The target was the uncharacterized protein YbaA from Escherichia coli O157:H7.

Target sequence: MKYVDGFVVAVPADKKDAYREMAAKAAPLFKEFGALRIVECWASDVPDGKVTDFRMAVKAEENEEVVFSWIEYPSKEVRDAANQKMMSDPRMKEFGESMPFDGKRMIYGGFESIIDE

Starting nanobody, numbered sequentially along its chain: EVQLVESGGGVVQPGGSLRLSCAASGFTLSSYNMYWYRQAAGIERELIAAILTDGSTLYVDSVKGRFTISRDNSENTMYLQMNSLRAEDTGLYYCARDDNNSLLAVLLGNFDISWGQGTLVTVSS

Here is the predicted structure of the unmutated complex.
Amino acid sequence: MKYVDGFVVAVPADKKDAYREMAAKAAPLFKEFGALRIVECWASDVPDGKVTDFRMAVKAEENEEVVFSWIEYPSKEVRDAANQKMMSDPRMKEFGESMPFDGKRMIYGGFESIIDE
Amino acid sequence: EVQLVESGGGVVQPGGSLRLSCAASGFTLSSYNMYWYRQAAGIERELIAAILTDGSTLYVDSVKGRFTISRDNSENTMYLQMNSLRAEDTGLYYCARDDNNSLLAVLLGNFDISWGQGTLVTVSS
Repeated sequence: MKYVDGFVVAVPADKKDAYREMAAKAAPLFKEFGALRIVECWASDVPDGKVTDFRMAVKAEENEEVVFSWIEYPSKEVRDAANQKMMSDPRMKEFGESMPFDGKRMIYGGFESIIDE
Repeated sequence: EVQLVESGGGVVQPGGSLRLSCAASGFTLSSYNMYWYRQAAGIERELIAAILTDGSTLYVDSVKGRFTISRDNSENTMYLQMNSLRAEDTGLYYCARDDNNSLLAVLLGNFDISWGQGTLVTVSS
């Protein structure tokens, strides 16, 4: 069963190209550490909710758009090993220095696949 | 009020051991990712060890196998056991709480951290 790291991020709308450039450079790194697939999605039709929504989840400001992303791993064991490798890899800090969003409002977590059709 | 109080630093010879403590108050320590950082003179603080909410531990390569992070939830205290100390381990050691529980944000350098005051470790002959 695949294991998935999911992300929601608020990115200033005028930084979309900077975000894409960073994501394109980071994706091979995650694959090097054992990821099967990385998908980054920019908001297209993200409705406002009464109780909650994607924008509320990350406290997106008026000038920001939501990115919905995930990383697929073959197992939790591979995903946990990837975290260990990232702890010591200087490329992580390099990406963070040019990161075009507020990491304090990024949310993420690990998920077990329960249906994978 | 969130408080983190480090203790256990001191002067030790190369090859020696020290055990650092971080007493936490104002929050439940096991509900947060908790970290040890160190800062050598003239260098930015660096993350060296993590204990996550699920109890799993991570270390940078330079300390892996020599340092052990642990916690005692009944005393709300985190520890760093440092063995086989080297001169390059000299520095200020900080206990840190990840206010956002987001390890990836911390690794990318964009984070909210609650810091302790630091405890000095000096490794010299």

All structures and effects on binding described here were computed, so they are plausible estimates rather than measurements.

## Variant 1: F111V

Under F111V, predicted affinity for the target went up slightly. Phe111, in the binder's CDR3, had only grazed target Lys104, and valine made no consistent contact with the target at all. The ring was evidently dispensable, though the contacts did not explain why removing it helped. This variant became the template, the design on which further replacements were made.

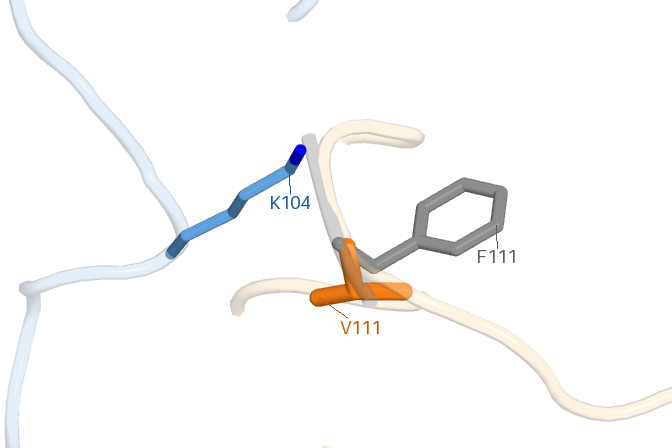
F111V beside target Lys104, with the old side chain in gray, the new one in orange and the target in blue. Dashes in these pictures mark polar contacts in a single prediction; the description keeps to bonds found in a majority of the models.

## Variant 2: A105F

With A105F, affinity was expected to decrease. Ala105 in CDR3 had just reached target Gly103 and Met106, whereas phenylalanine lay against both, and against Met99 and Phe101. Meanwhile binder Leu104 came off target Met106, and binder Asn110 off target Gly103. The ring may have made room for itself at its neighbors' expense, and the template kept alanine.

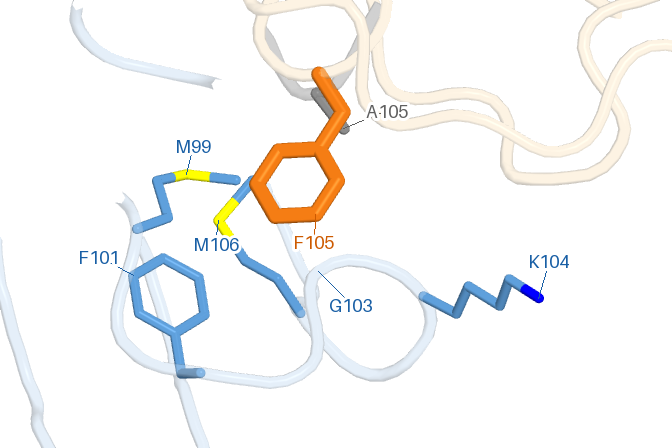
A105F with target Met99, Phe101, Gly103, Lys104 and Met106.

## Variant 3: Y59K

Engineering Y59K into the binder made it, by prediction, neither a tighter nor a looser partner. This CDR2 residue hydrogen-bonded to target Gln84 through its backbone, which lysine could do as well as tyrosine. Elsewhere, CDR3 gained contacts with target Tyr108, and binder Asp54 lost its salt bridge to target Lys76. Tyr59 was retained.

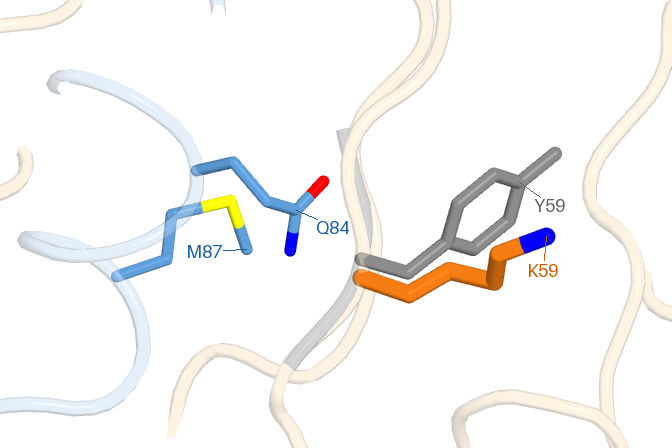
Y59K near target Gln84 and Met87.

## Variant 4: L104W

The computed effect of L104W on binding was essentially null. Leu104 in CDR3 had rested on target Met106 and Tyr108. Tryptophan kept the latter contact and spread to target Phe7, Phe30, Ile71, Met86 and Met92, but binder Leu58 and Leu103 both left target Asn83. Those losses may have offset the wider hydrophobic contact, and the template was unchanged.

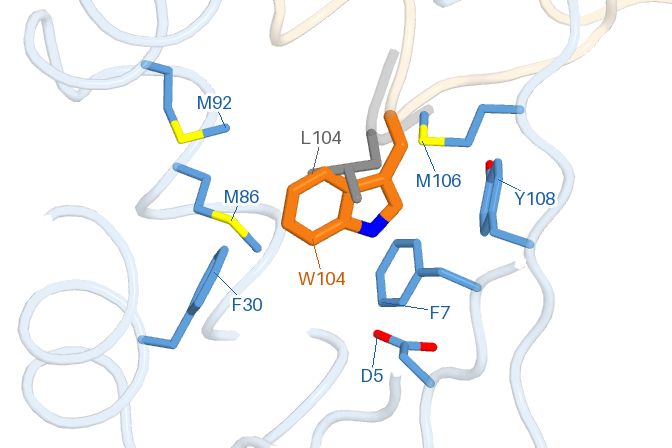
L104W among target Phe7, Phe30, Met86, Met92, Met106 and Tyr108.

## Variant 5: Y59Q

In the Y59Q variant, modelled recognition of the target was intact. Glutamine preserved the main-chain hydrogen bond to target Gln84, just as lysine had. With three quite different side chains behaving alike, the position appeared to contribute mainly through its backbone. The replacement was not carried forward.

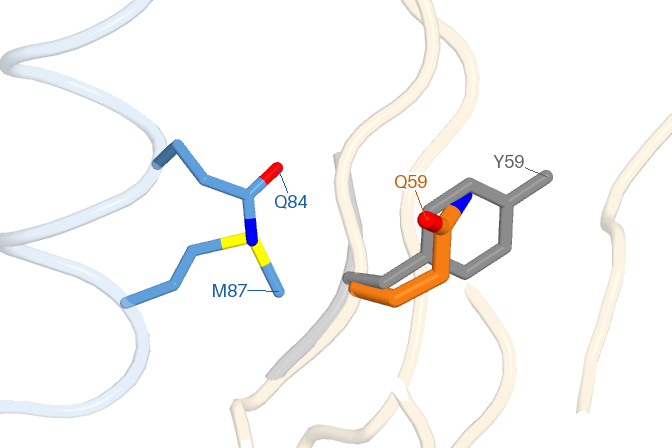
Y59Q beside target Gln84 and Met87.

## Variant 6: N110Y

Under N110Y, predicted affinity held steady. Asn110 in CDR3 had sat against target Met99 and Gly103. Tyrosine covered target Gly96, Phe101 and Gly103 and hydrogen-bonded to the Gly96 backbone. However, binder Leu108 slipped off target Met99, and binder Glu44 came near the like-charged target Glu97. Gains and costs plausibly cancelled, and Asn110 stayed.

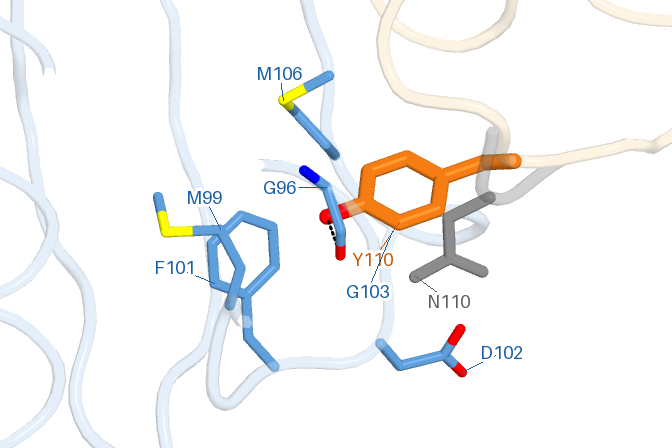
N110Y with target Gly96, Met99, Phe101 and Gly103.

## Variant 7: D112M

With D112M, affinity was expected to stay put. Asp112 in CDR3 had leaned on target Lys104, and methionine did the same, while binder Asn100 picked up a hydrogen bond to that lysine's backbone. The negative charge therefore seemed unnecessary in this template, but removing it offered no advantage, and aspartate remained.

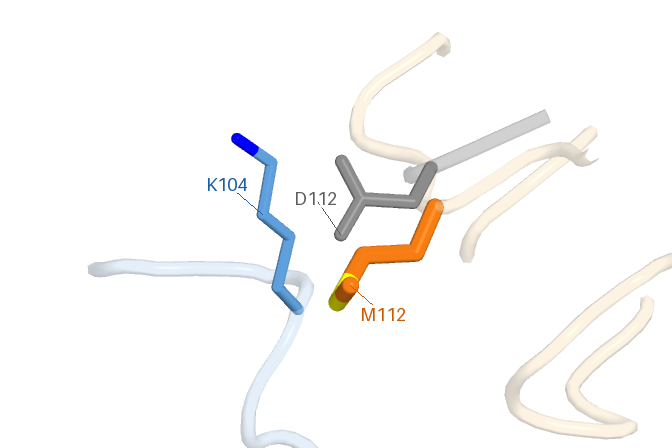
D112M next to target Lys104.

## Variant 8: A105L/L108F

With A105L/L108F built in, the binder was predicted to be much the same partner. Leu105 settled against target Met99, Gly103 and Met106, where alanine had made only glancing contact. Also in CDR3, Leu108 had lain on target Met92, Phe95, Gly96 and Met99; phenylalanine reached target Phe30 too and met Gly96 through a hydrogen bond between backbones. Binder Asp54, Leu58 and Asp61 each lost a contact, perhaps balancing these gains. Neither replacement was kept.

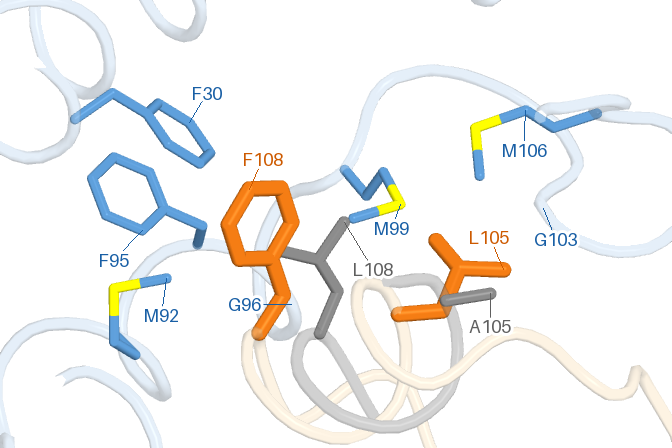
A105L/L108F with target Phe30, Met92, Phe95, Gly96, Met99, Gly103 and Met106.

## Variant 9: L108F

The computed effect of L108F alone was slightly unfavorable. Phenylalanine touched the same target residues as leucine: Met92, Phe95, Gly96 and Met99. Binder Leu104, though, left target Met106 for Phe30 and Met86, so the ring may have disturbed nearby packing without adding any of its own. The comparison with the double replacement hinted that Leu105 had compensated a little. The template kept Leu108.

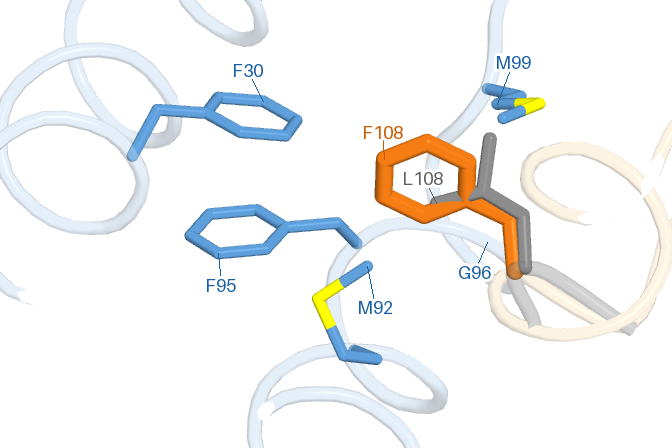
L108F among target Phe30, Met92, Phe95, Gly96 and Met99.

## Variant 10: L108S

In the L108S variant, modelled recognition was poorer. Serine reached only target Met99, giving up leucine's contacts with the helical Met92, Phe95 and Gly96. A small hydroxyl side chain is a poor cover for such a greasy surface, which probably accounted for the decline. Binder Asp54 also came close to the like-charged target Asp80. Leucine again stayed.

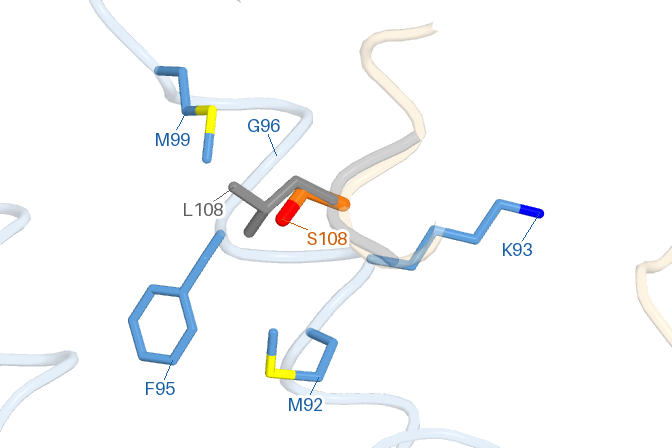
L108S with target Met92, Lys93, Phe95, Gly96 and Met99.

## Variant 11: S102N

Under S102N, predicted affinity went up. Ser102 in CDR3 had scarcely reached target Met106 and Tyr108. Asparagine hydrogen-bonded to the backbone of the methionine and lay against the tyrosine, which sits in a strand. Its longer side chain presumably brought a polar group within range of main-chain atoms that serine could not engage. This variant became the new template.

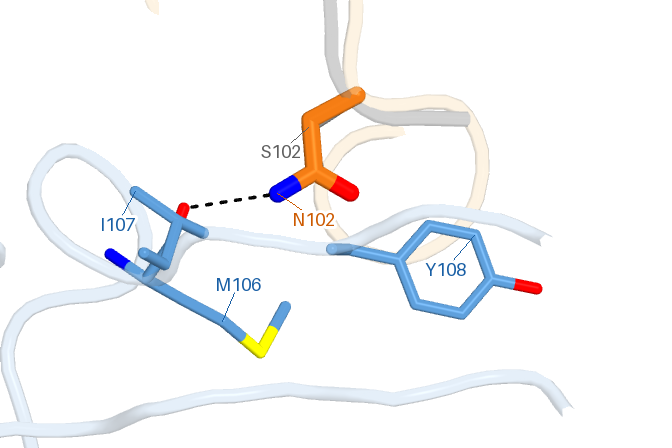
S102N beside target Met106, Ile107 and Tyr108.

## Variant 12: L103I/V111A

With L103I/V111A, affinity was expected to remain about level. Leu103 in CDR3 had rested on target Asn83, whereas isoleucine only brushed target Tyr108. Alanine at binder position 111 stayed as marginal to target Lys104 as valine had been. Binder Asp112 gained a salt bridge to that lysine, and binder Asp61 lost a hydrogen bond to target Ser88. The two replacements' effects could not be separated, and the pair was not adopted.

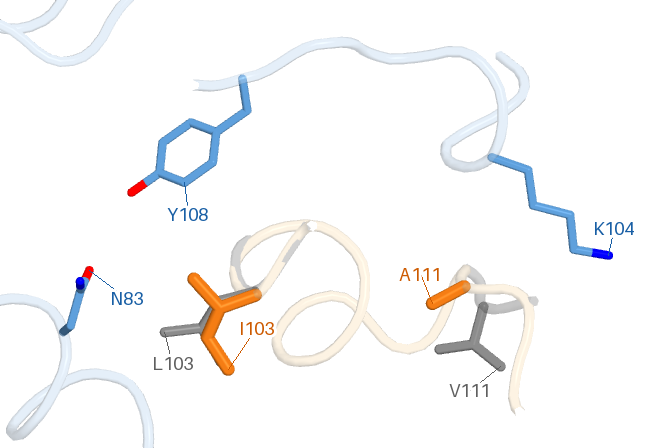
L103I/V111A with target Asn83, Lys104 and Tyr108.

## Variant 13: L58V

Engineering L58V into the binder gave a predicted looser partner. In CDR2, valine touched the same helical target residues as leucine, Asn83, Gln84 and Met87, so these contacts did not explain the result. The shorter, beta-branched side chain may have fitted less snugly, and binder Asp61 also lost a hydrogen bond to target Ser88. Leu58 was retained.

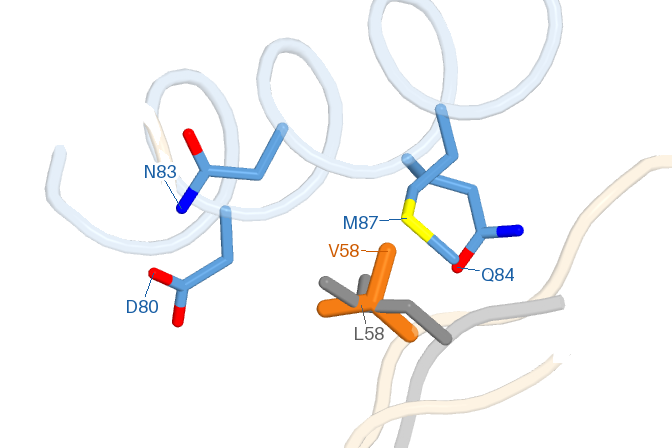
L58V against target Asp80, Asn83, Gln84 and Met87.

## Variant 14: N110L

The computed effect of N110L was negligible. Leucine kept asparagine's contacts with target Met99 and Gly103 and added Gly96 and Phe101, while binder Val111 took over from Asp112 against target Lys104. As with tyrosine, touching more of the target from this position brought no evident benefit, and the template stood.

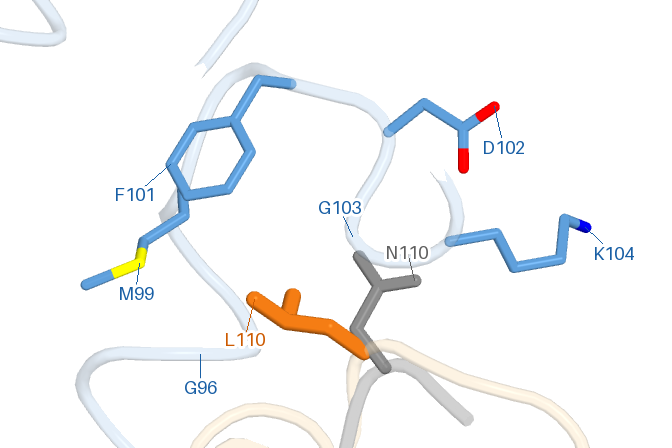
N110L with target Gly96, Met99, Phe101, Gly103 and Lys104.

## Variant 15: L104I/V111A

In the L104I/V111A variant, modelled recognition was slightly better. Ile104 held leucine's contacts with target Met106 and Tyr108 and added target Phe7 and Met86, while Ala111 still only skimmed target Lys104. Binder Asn100 and the main chain of binder Asn110 both gained hydrogen bonds to that lysine's backbone. A better hydrophobic fit for isoleucine was plausible, as was an easier loop conformation with alanine, but neither replacement was tested alone. Both entered the template.

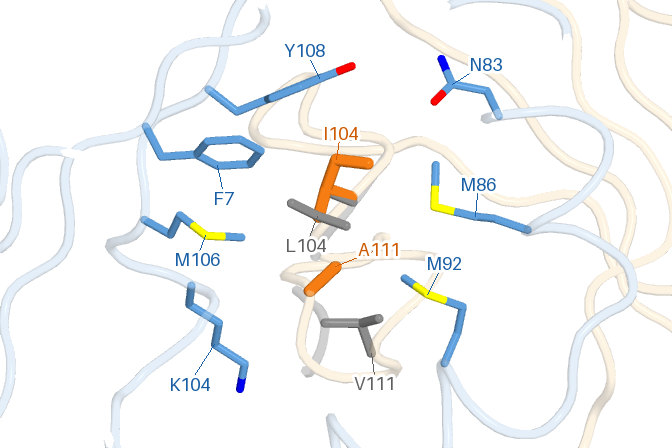
L104I/V111A with target Phe7, Met86, Lys104, Met106 and Tyr108.

## Variant 16: I104W

Under I104W, predicted affinity went down. Tryptophan retained all of isoleucine's partners and also reached target Phe30 and Met92. Yet binder Glu44 lost its salt bridge to target Lys93, binder Asn100 its hydrogen bond to target Lys104, and binder Leu103 its contact with target Asn83. In both templates that received it, the bulky indole seemed to unsettle other contacts, merely matching leucine earlier and falling short of isoleucine here. Ile104 stayed.

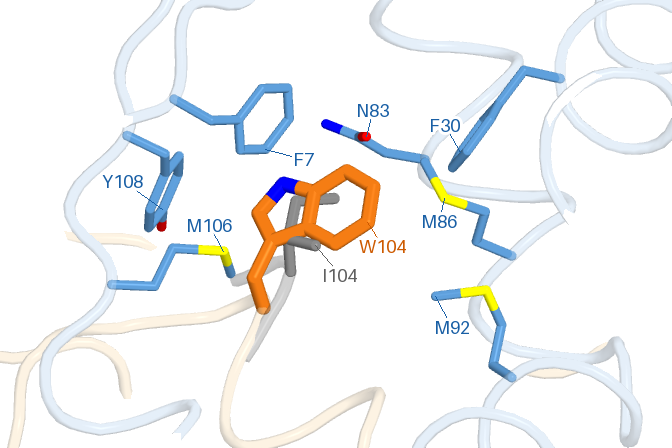
I104W among target Phe7, Phe30, Met86, Met92, Met106 and Tyr108.

## Variant 17: L107F

With L107F, affinity was expected to stay put. Leu107 in CDR3 had lain across target Met86 and Met87, and phenylalanine extended that patch to Asn83 and Met92. Binder Ile104 lost touch with target Met86, suggesting that the ring partly redistributed the existing packing. The template kept leucine.

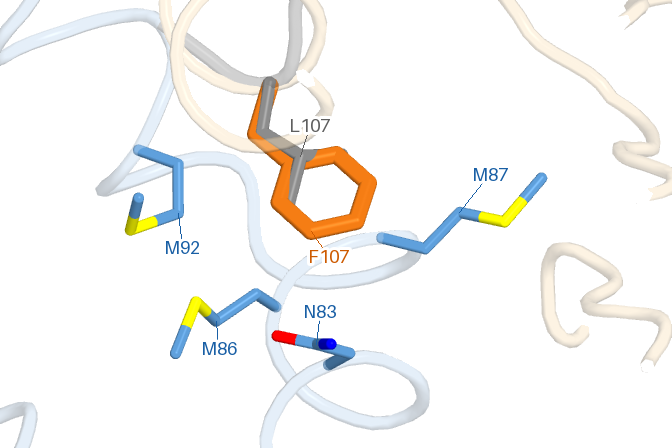
L107F beside target Asn83, Met86, Met87 and Met92.

## Variant 18: N102L

The computed effect of N102L was unfavorable. Leucine is close to asparagine in size, but its side chain could not hydrogen-bond to the backbone of target Met106, and it only grazed that residue, Lys104 and Tyr108. The bonds from binder Asn100 and Asn110 to the target Lys104 backbone disappeared as well. Taken with serine, this suggested that the position needed both reach and polarity. Asn102 was retained.

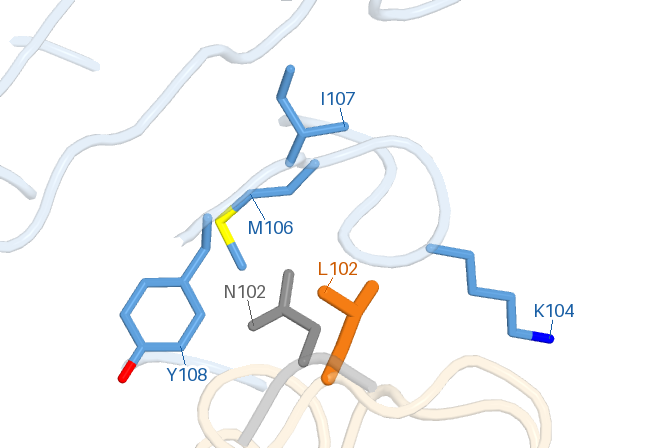
N102L with target Lys104, Met106, Ile107 and Tyr108.

## The final design

The best design was the template from variant 15, which differed from the start by S102N/L104I/F111A. Its predicted binding was far better than that of the starting nanobody, and its interface was modelled with confidence.

Final sequence: EVQLVESGGGVVQPGGSLRLSCAASGFTLSSYNMYWYRQAAGIERELIAAILTDGSTLYVDSVKGRFTISRDNSENTMYLQMNSLRAEDTGLYYCARDDNNNLIAVLLGNADISWGQGTLVTVSS

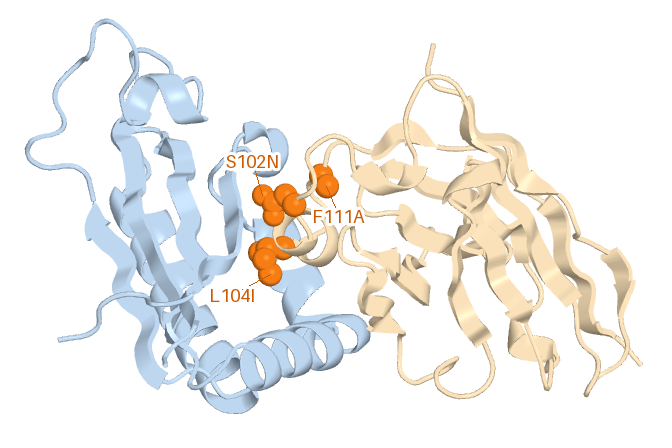
The whole final complex, with the target in pale blue, the binder in pale orange and the side chains that differ from the start as orange spheres.

## What this target wants from a binder

The predictions favored medium-sized aliphatic side chains in CDR3 against the target's methionine-rich surface. Binder Ile104 lay on target Phe7, Met86, Met106 and Tyr108, binder Leu107 on target Met86 and Met87, and binder Leu108 on target Met92, Gly96 and Met99. Beside this patch they favored asparagine at binder position 102, hydrogen-bonded to the target Met106 backbone, with binder Asn100 and the main chain of Asn110 engaging the backbone of target Lys104.

Outside CDR3, leucine was preferred to valine at binder position 58, on the target helix bearing Asn83, Gln84 and Met87. The binder's framework residues Leu47 and Val60 also covered target Met87, while its Tyr59 backbone and Asp61 hydrogen-bonded to target Gln84 and Ser88, respectively. Binder Glu44 and Asp54 formed salt bridges with target Lys93 and Lys76, though neither was tested by replacement.

Binder positions 59, 107, 110 and 112 tolerated the alternatives tried, and position 111 needed no large side chain. The predictions argued against shortening binder Leu58 or Leu108, removing the amide at 102, or placing tryptophan at 104 or phenylalanine at 105 or, more mildly, at 108. Larger rings often touched more of this target, but none that was introduced improved predicted binding.